The target is NrdR from Delftia acidovorans, a bacterial transcriptional repressor. Its binding site combines nonpolar helix surfaces with neighbouring strands and loops rich in lysine and arginine.

Target sequence: MKCPFCSHPDTQVVETREAEDGGFIRRRRQCGGCDKRFTTYERPEVSFPAIVKKDGRRIEYERAKLLGSFKIALRKRPVSTEQIDAAIERIEERLRNLGEREVLSSRLGEMVMRELKLLDKVGYIRYASVYRSFEDVDDFKNVMDEVRNPG

The starting binder is a nanobody (VHH): QVQLQESGGGLVQAGGSLRLSCTTSGFTSSDLADSWFRQAPGEEREFVGAISWDGSETDYADSVEGRFTISRDNAKNTFYLQMNSLKTEDTAVYYCARGYKFGYLDLRPLLIDVWGQGTQVTVSS

Predicted structure:
């Protein structure tokens, strides 16, 4: 790791401490060039797959966009923010566990639809009515086939 | 409640161009998207195209791809349909619509909230 003071390319770890909750590793490093010490933190990076749109574009997963879908579907419905947050956490865990670099937006939409079915039937129907409009124009099959040719 | 009003419809010869406008009574936001539909006599209303709230995304029906362009001017609360290389089969009542865009879903489909009243486009041979 490069020294932040003199840009010397080599620094050595002189101390390592793990956080009590196990959430990060704290390290003290010493520069081989200027002898100054500094602290670094090592935390796991949550890695989500990219979301692939129908047109083949790849966009970054953002929790806020997923939350927006639940808020739209559940407008004026008796579903708590805690229930919505728990549903999002389940989706995020599933996304992490896919082991894939990419996921279709339609597949993420199916995950949202399943969670809505558990949360509130009106919200589920609102979302499903939009999702199922593909059935009328043979679009559902085409969306599945596009997974294999992201371009 | 938001209101939508189409303008710019009329009679045009095949191969010609026409620009439709849809003026909205309210501002847009990131959970909204706007779209054009059309309905020929005796047919169901069909999707023509859609545009995201900030104009960064568009989507078009296959039948109009390359000939029609959707744009927007949020300072005027207006979005547009530029129709080029018009064909007689483009004859229909054109409707603008505002809907909710679910998170990571594409611009089609939208959960349509409000429809305009429609404007007639007639393409003569």
């Amino acid at each position: 790791m490069k020294c932040p003071f003199c840009s010397h390319p080599d620094t050595q770890v002189v101390e390592t401490r793990e956080a009590e909750d196990g959430g990060f590793i704290r390290r003290r490093r010493q520069c081989g060039g200027c002898d100054k010490r500094f602290t670094t933190y090592e935390r796991p990076e949550v890695s989500f797959p990219a979301i692939v749109k129908k047109d083949g574009r790849r966009i970054e997963y953002e929790r806020a966009k997923l939350l927006g879908s639940f808020k739209i579907a559940l407008r004026k419905r008796p579903v708590s923010t805690e229930q919505i947050d728990a549903a999002i956490e389940r989706i995020e865990e599933r996304l992490r566990n896919l082991g894939e670099r990419e996921v279709l937006s339609s597949r993420l939409g199916e995950m949202v639809m399943r969670e809505l079915k558990l949360l509130d039937k009106v919200g589920y129907i609102r979302y499903a009515s939009v999702y199922r409009s593909f059935e009328d124009v043979d679009d559902f099959k085409n969306v599945m086939d596009e997974v294999r040719n992201p371009g | 409640q938001v209101q939508l009003q189409e303008s710019g419809g009329g009679l045009v010869q095949a191969g010609g161009s026409l620009r439709l406008s849809c003026t909205t009574s309210g501002f847009t936001s990131s959970d909204l998207a706007d779209s054009w539909f059309r309905q020929a006599p005796g047919e169901e209303r069909e999707f023509v195209g859609a545009i995201s709230w900030d104009g960064s995304e568009t989507d078009y029906a296959d039948s109009v791809e390359g000939r029609f362009t959707i744009s927007r001017d949020n300072a005027k609360n207006t979005f547009y349909l530029q129709m080029n290389s018009l064909k007689t089969e483009d004859t229909a009542v054109y409707y603008c619509a505002r809907g909710y865009k679910f998170g990571y879903l594409d611009l089609r489909p939208l959960l349509i909230d409000v429809w305009g009243q429609g404007t007639q486009v007639t393409v003569s041979s």

Residues are numbered sequentially along each chain, without an antibody numbering scheme. All structures and binding outcomes here are computed, and none has been measured.

## Step 1: p.Phe102Leu

In the binder's CDR3 loop, Phe102 rests against target Ser69, Ile72, Ala73, Tyr127 and Val130. The leucine variant is likely to bind about as well as the starting design, which remains the working design. The variant cannot be placed reliably, so how leucine substitutes for the ring is unclear.

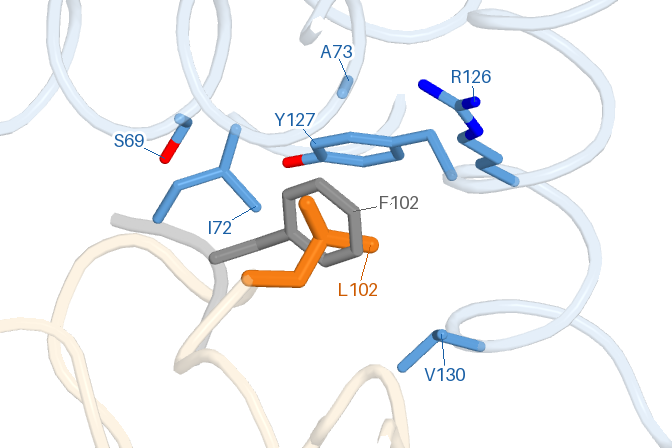
The p.Phe102Leu edit, with the old side chain gray, the new one orange and target residues, including Ser69, Ile72 and Tyr127, blue. Each close-up shows one of several predicted models, with close polar atoms joined by dashes; the text follows the consensus of the predictions, so the two can differ.

## Step 2: p.Tyr104Gln and p.Asp106Tyr

CDR3 Tyr104 lies among target Ile51, Ile59, Tyr61, Glu62, Lys65 and Leu108, hydrogen-bonding to the Glu62 backbone. Binder Asp106 touches target Lys54 and hydrogen-bonds to its backbone. The double variant is predicted to lose affinity and is dropped. Its pose is uncertain; polar glutamine may suit the largely nonpolar pocket poorly, but either edit could be responsible.

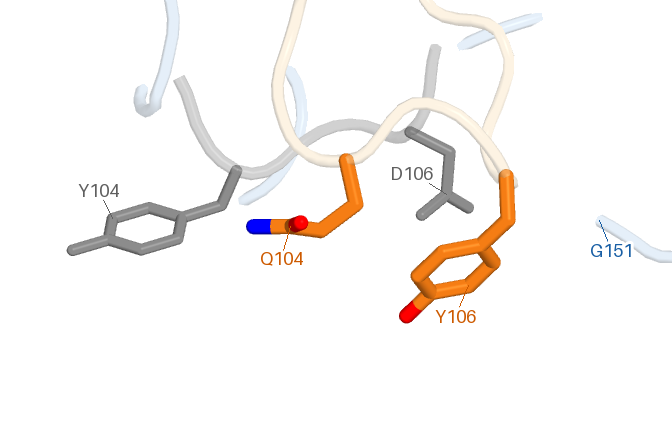
The p.Tyr104Gln and p.Asp106Tyr edits, with the old binder laid onto the new pose and target Gly151 drawn.

## Step 3: p.Leu110Trp

CDR3 Leu110 only grazes target Val130. For predicted binding, tryptophan is a setback from the working design, so leucine stays. No dependable pose emerges to explain why the bulkier side chain fares worse.

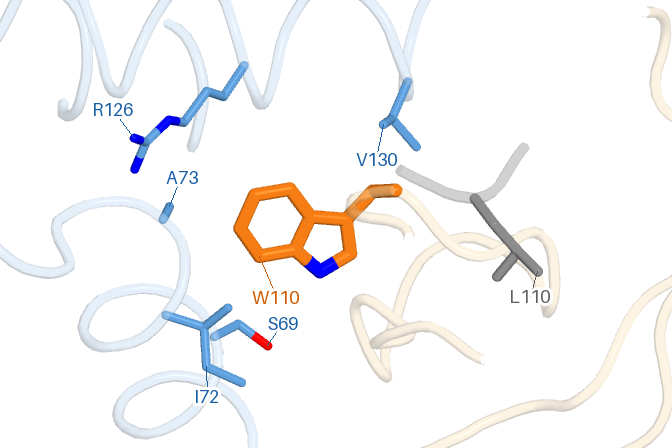
The p.Leu110Trp edit with target Ile72, Arg126 and Val130.

## Step 4: p.Tyr104Phe and p.Pro109Tyr

In CDR3, Tyr104 occupies the pocket around target Ile59 and Tyr61, while Pro109 brushes target Val130 and Tyr131. This variant is likely to bind far more avidly than the working design, and both edits are carried forward.

Phe104 gives up the hydrogen bond, keeps the pocket contacts and adds target Leu66. Binder Tyr109 now lies against target Val130 and Tyr131. Better nonpolar packing at either position could explain the gain, and the two contributions cannot be separated.

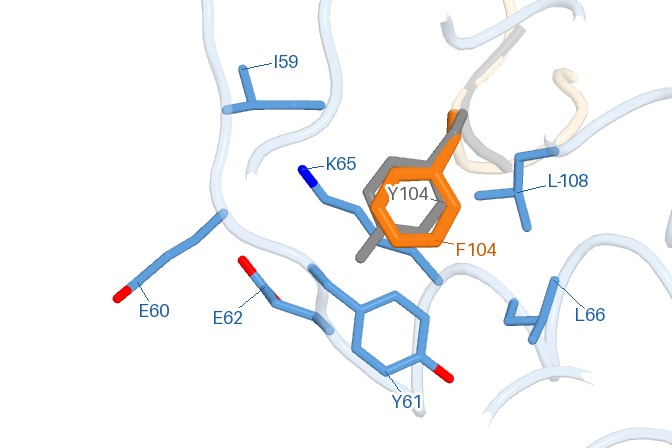
The p.Tyr104Phe edit with target Ile59, Tyr61, Leu66 and Leu108.

## Step 5: p.Phe104Met

Binder Phe104 contacts target Ile51, Ile59, Tyr61, Glu62, Lys65, Leu66 and Leu108. The methionine variant is expected to gain slightly in affinity and becomes the working design.

Met104 retains all those neighbours except Glu62. Elsewhere, binder Tyr109 gains a hydrogen bond to target Glu135, and some packing contacts are exchanged. A flexible nonpolar chain may let the loop settle a little more comfortably.

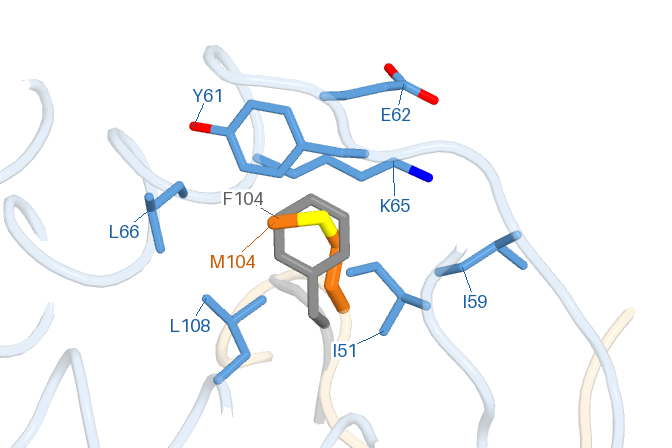
The p.Phe104Met edit with target Ile51, Ile59, Tyr61 and Leu66.

## Step 6: p.Glu57Tyr

CDR2 Glu57 forms salt bridges with target Lys53 and Arg57. In modelled binding, tyrosine is neither a gain nor a loss, and the working design keeps glutamate. Tyr57 loses both bridges but still leans on target Arg57. The bridges may contribute little in this pose, or packing changes elsewhere may offset their loss.

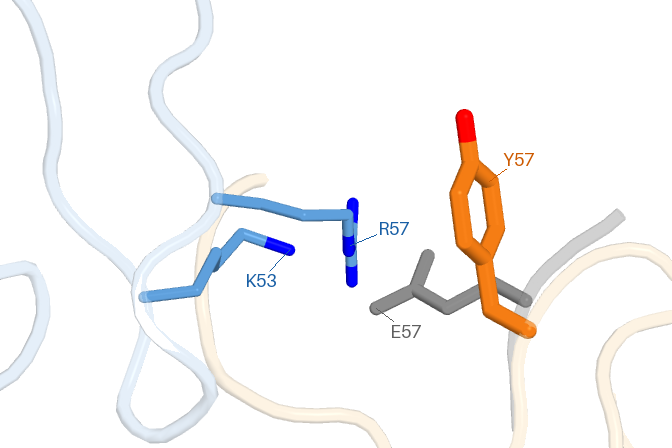
The p.Glu57Tyr edit with target Lys53 and Arg57.

## Step 7: p.Phe102Leu

Binder Phe102 now touches target Ser69, Ile72, Tyr127 and Val130. The leucine variant is likely to bind about as well as the working design and is not adopted. Leu102 keeps only Ser69 and Tyr127 as the pose shifts. New framework contacts, such as binder Glu44 with target Phe140, may compensate for the smaller side chain.

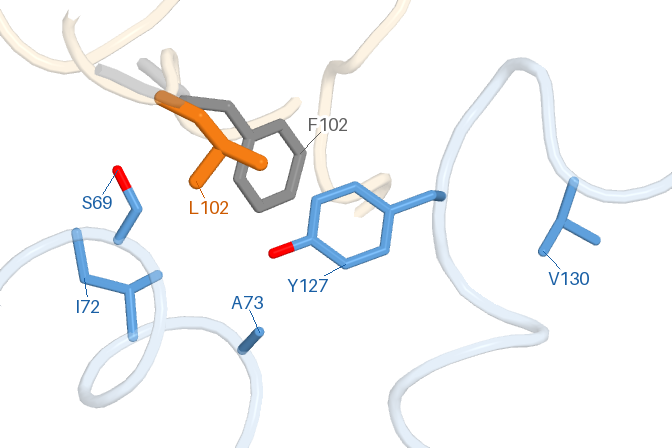
The p.Phe102Leu edit with target Ser69, Ile72, Tyr127 and Val130.

## Step 8: p.Gly103Leu

CDR3 Gly103 hydrogen-bonds through its backbone to target Ser69. The leucine variant is predicted to gain affinity and becomes the working design.

Leu103 preserves that bond and adds packing against target Lys65. The binder also shifts: its Asp59 and Glu65 form salt bridges with target Lys54, and its Glu44 meets target Phe140, while its Phe102 leaves target Ile72. The benefit may come from covering the nonpolar stem of Lys65, from the new seating, or both.

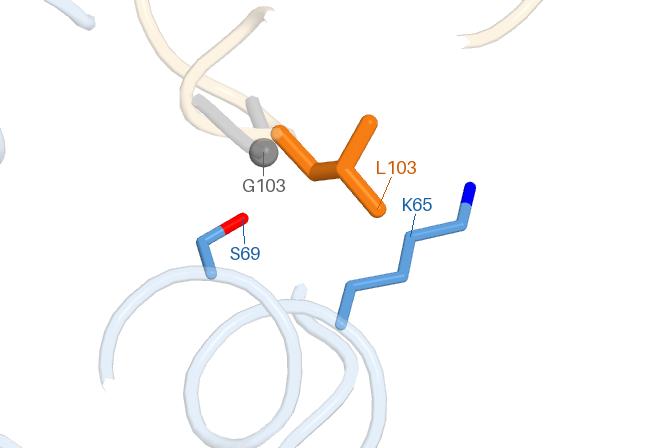
The p.Gly103Leu edit with target Lys65 and Ser69.

## Step 9: p.Met104Phe

Binder Met104 now sits against target Ile59, Tyr61, Glu62, Lys65 and Leu66. In predicted binding, restoring phenylalanine is a large step backward, so methionine stays.

The binder takes a different pose, with Phe104 against target Ile51, Ile59, Leu66 and Leu108 and its backbone hydrogen-bonded to target Ser105. The same two residues differ only slightly in step 5, which suggests that the loop accommodates a rigid ring less readily once Leu103 is present.

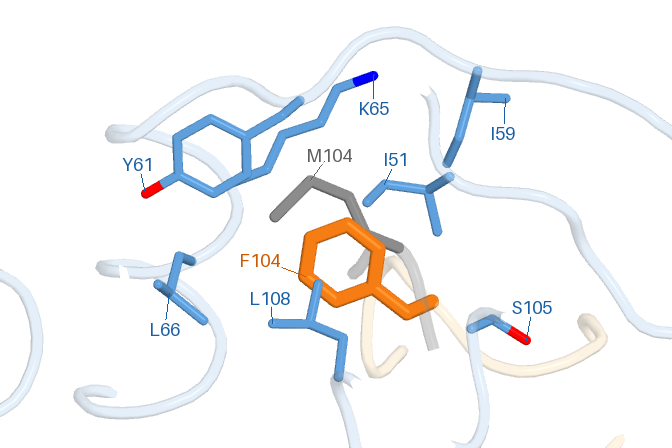
The p.Met104Phe edit with target Ile59, Leu66, Ser105 and Leu108.

## Step 10: p.Asp113Tyr

CDR3 Asp113 makes only glancing contact with target Arg75. The tyrosine variant is likely to bind slightly less avidly than the working design and is set aside. Tyr113 scarcely reaches target Arg126, and the salt bridge from binder Glu65 to target Lys54 disappears. New framework contacts with target Ser129 and Ser133 apparently fall short of compensating.

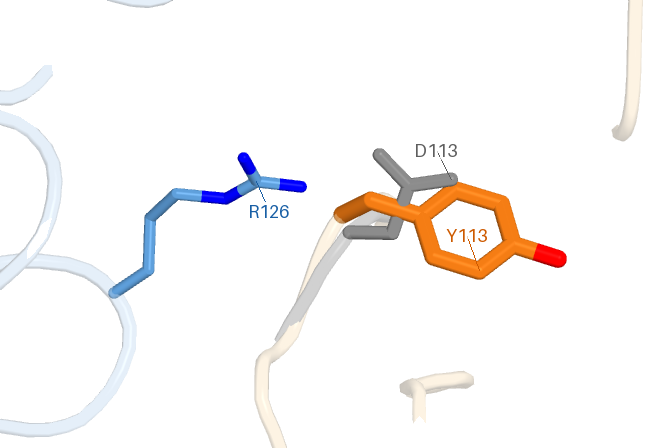
The p.Asp113Tyr edit, with the old binder laid onto the new pose and target Arg126 drawn.

## Step 11: p.Leu105Tyr

CDR3 Leu105 nestles against target Leu108, Gly109 and Val112, with a backbone hydrogen bond to target Lys53. The tyrosine variant is expected to suffer a large loss of affinity and is dropped.

Tyr105 keeps that bond but moves to the pocket around target Ile59, Tyr61 and Lys65, which binder Met104 occupies in the working design. The pose shifts and the salt bridges to target Lys54 break. The ring may be too large for leucine's place against the helix.

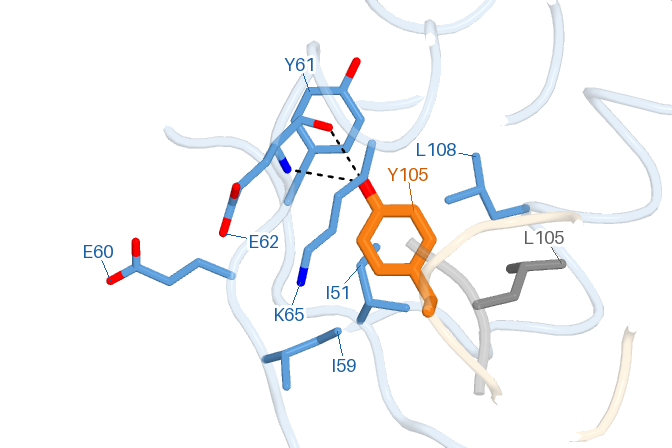
The p.Leu105Tyr edit, with the old binder laid onto the new pose, beside target Ile59, Tyr61 and Lys65.

## Step 12: p.Phe102Leu

Since step 8, binder Phe102 lies among target Leu66, Ser69, Phe70, Val112 and Tyr127. For computed binding, leucine is a step backward from the working design and is not kept. Leu102 reaches only target Ser69 and Val130. The ring, replaceable earlier, now seems to fill a recess that leucine cannot.

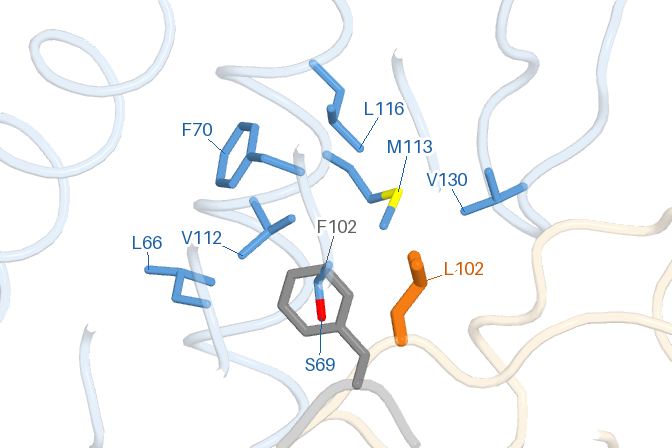
The p.Phe102Leu edit with target Leu66, Ser69, Phe70 and Val112.

## Step 13: p.Leu110Val and p.Leu111Lys

In CDR3, Leu110 skims target Arg126 and Tyr127, while Leu111 presses against both and against target Ile72. The double variant is likely to bind far less avidly than the working design and is discarded.

In a shifted pose, Val110 just reaches target Val130, Lys111 retains only Ile72, and the salt bridges to target Lys54 are lost. A positive charge near target Arg126 may be unfavorable, although neither edit is tested alone.

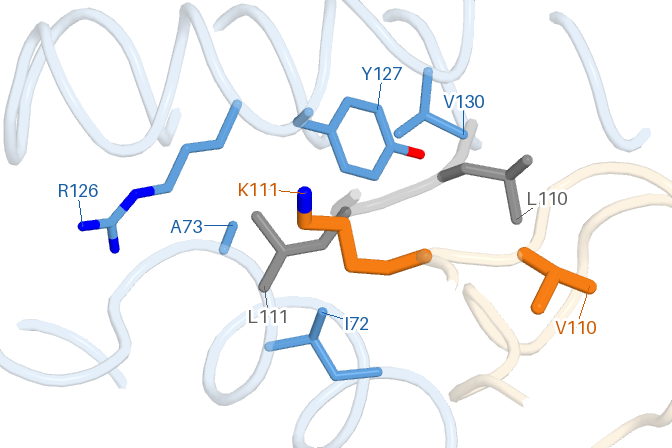
The p.Leu110Val and p.Leu111Lys edits with target Ile72, Arg126, Tyr127 and Val130.

## Step 14: p.Phe102Tyr

This edit adds a hydroxyl to binder Phe102, whose neighbours include target Leu66, Phe70 and Val112. The variant is predicted to lose affinity sharply, so phenylalanine stays. There is no trustworthy pose to inspect, but the nonpolar recess may offer the hydroxyl neither room nor a hydrogen-bond partner.

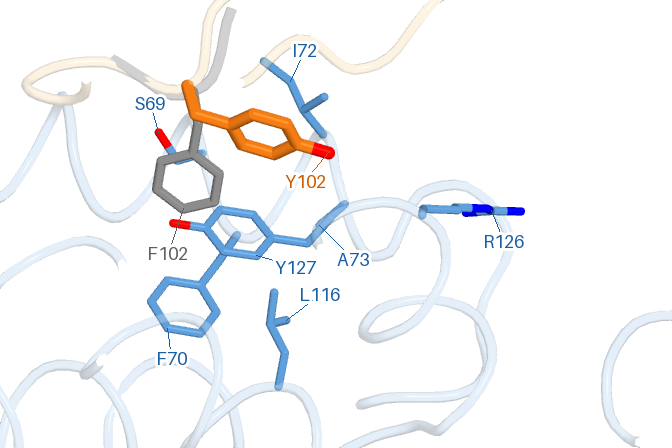
The p.Phe102Tyr edit with target Ser69, Phe70, Leu116 and Tyr127.

## Step 15: p.Met104Ile

Binder Met104 spans target Ile59, Tyr61, Glu62, Lys65 and Leu66. In terms of predicted binding, isoleucine falls behind the working design and is not adopted. As the pose shifts, Ile104 keeps Lys65 and Leu66 but trades the others for target Leu108 and Val112. Its shorter, branched chain probably cannot follow methionine's path toward the strand.

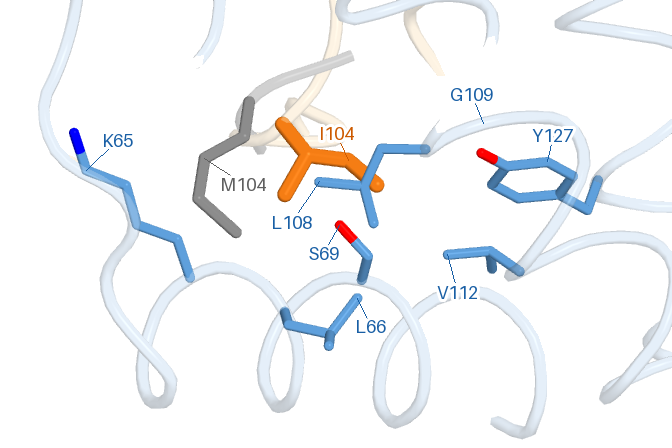
The p.Met104Ile edit with target Lys65, Leu66, Leu108 and Val112.

## The resulting design and what the target favors

The best design is the one from step 8, carrying p.Gly103Leu, p.Tyr104Met and p.Pro109Tyr. It is predicted to bind far better than the start, with moderate confidence in the modelled interface.

Final sequence: QVQLQESGGGLVQAGGSLRLSCTTSGFTSSDLADSWFRQAPGEEREFVGAISWDGSETDYADSVEGRFTISRDNAKNTFYLQMNSLKTEDTAVYYCARGYKFLMLDLRYLLIDVWGQGTQVTVSS

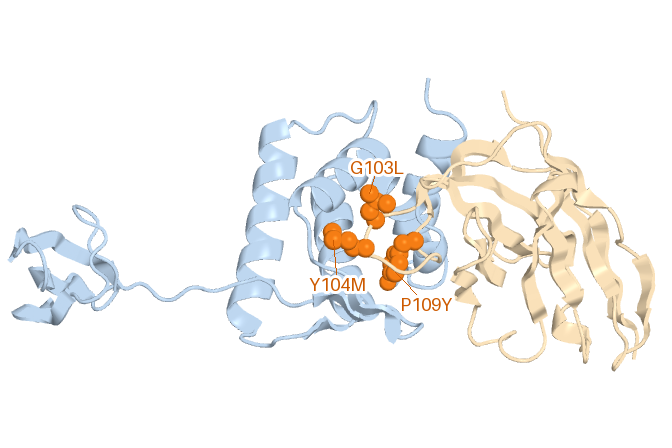
The whole final complex, with the target pale blue, the binder pale orange and side chains that differ from the start as orange spheres.

The predictions favor a largely nonpolar CDR3 with closely fitted side chains. At its core, they prefer phenylalanine at binder position 102, leucine at 103 against target Lys65, flexible methionine at 104 beside target Ile59 and Tyr61, and leucine at 105 against the helix. Binder Tyr109, which ends up on target Gly109 and Met113, and binder Leu111 also look worth keeping, though both are judged only through paired edits.

Around this core, the binder's backbone hydrogen-bonds to target Ser69 and Lys53, and its acidic Glu57, Asp59 and Glu65 face target Lys53, Lys54 and Arg57. Several poorer variants lose salt bridges to Lys54, but no step isolates their value.

In this pose, the predictions argue against leucine or tyrosine at binder position 102, phenylalanine or isoleucine at 104, tyrosine at 105 and, tentatively, a positive charge at 111. These preferences depend on how the loop sits, so an edit that looks harmless needs another check whenever the pose moves.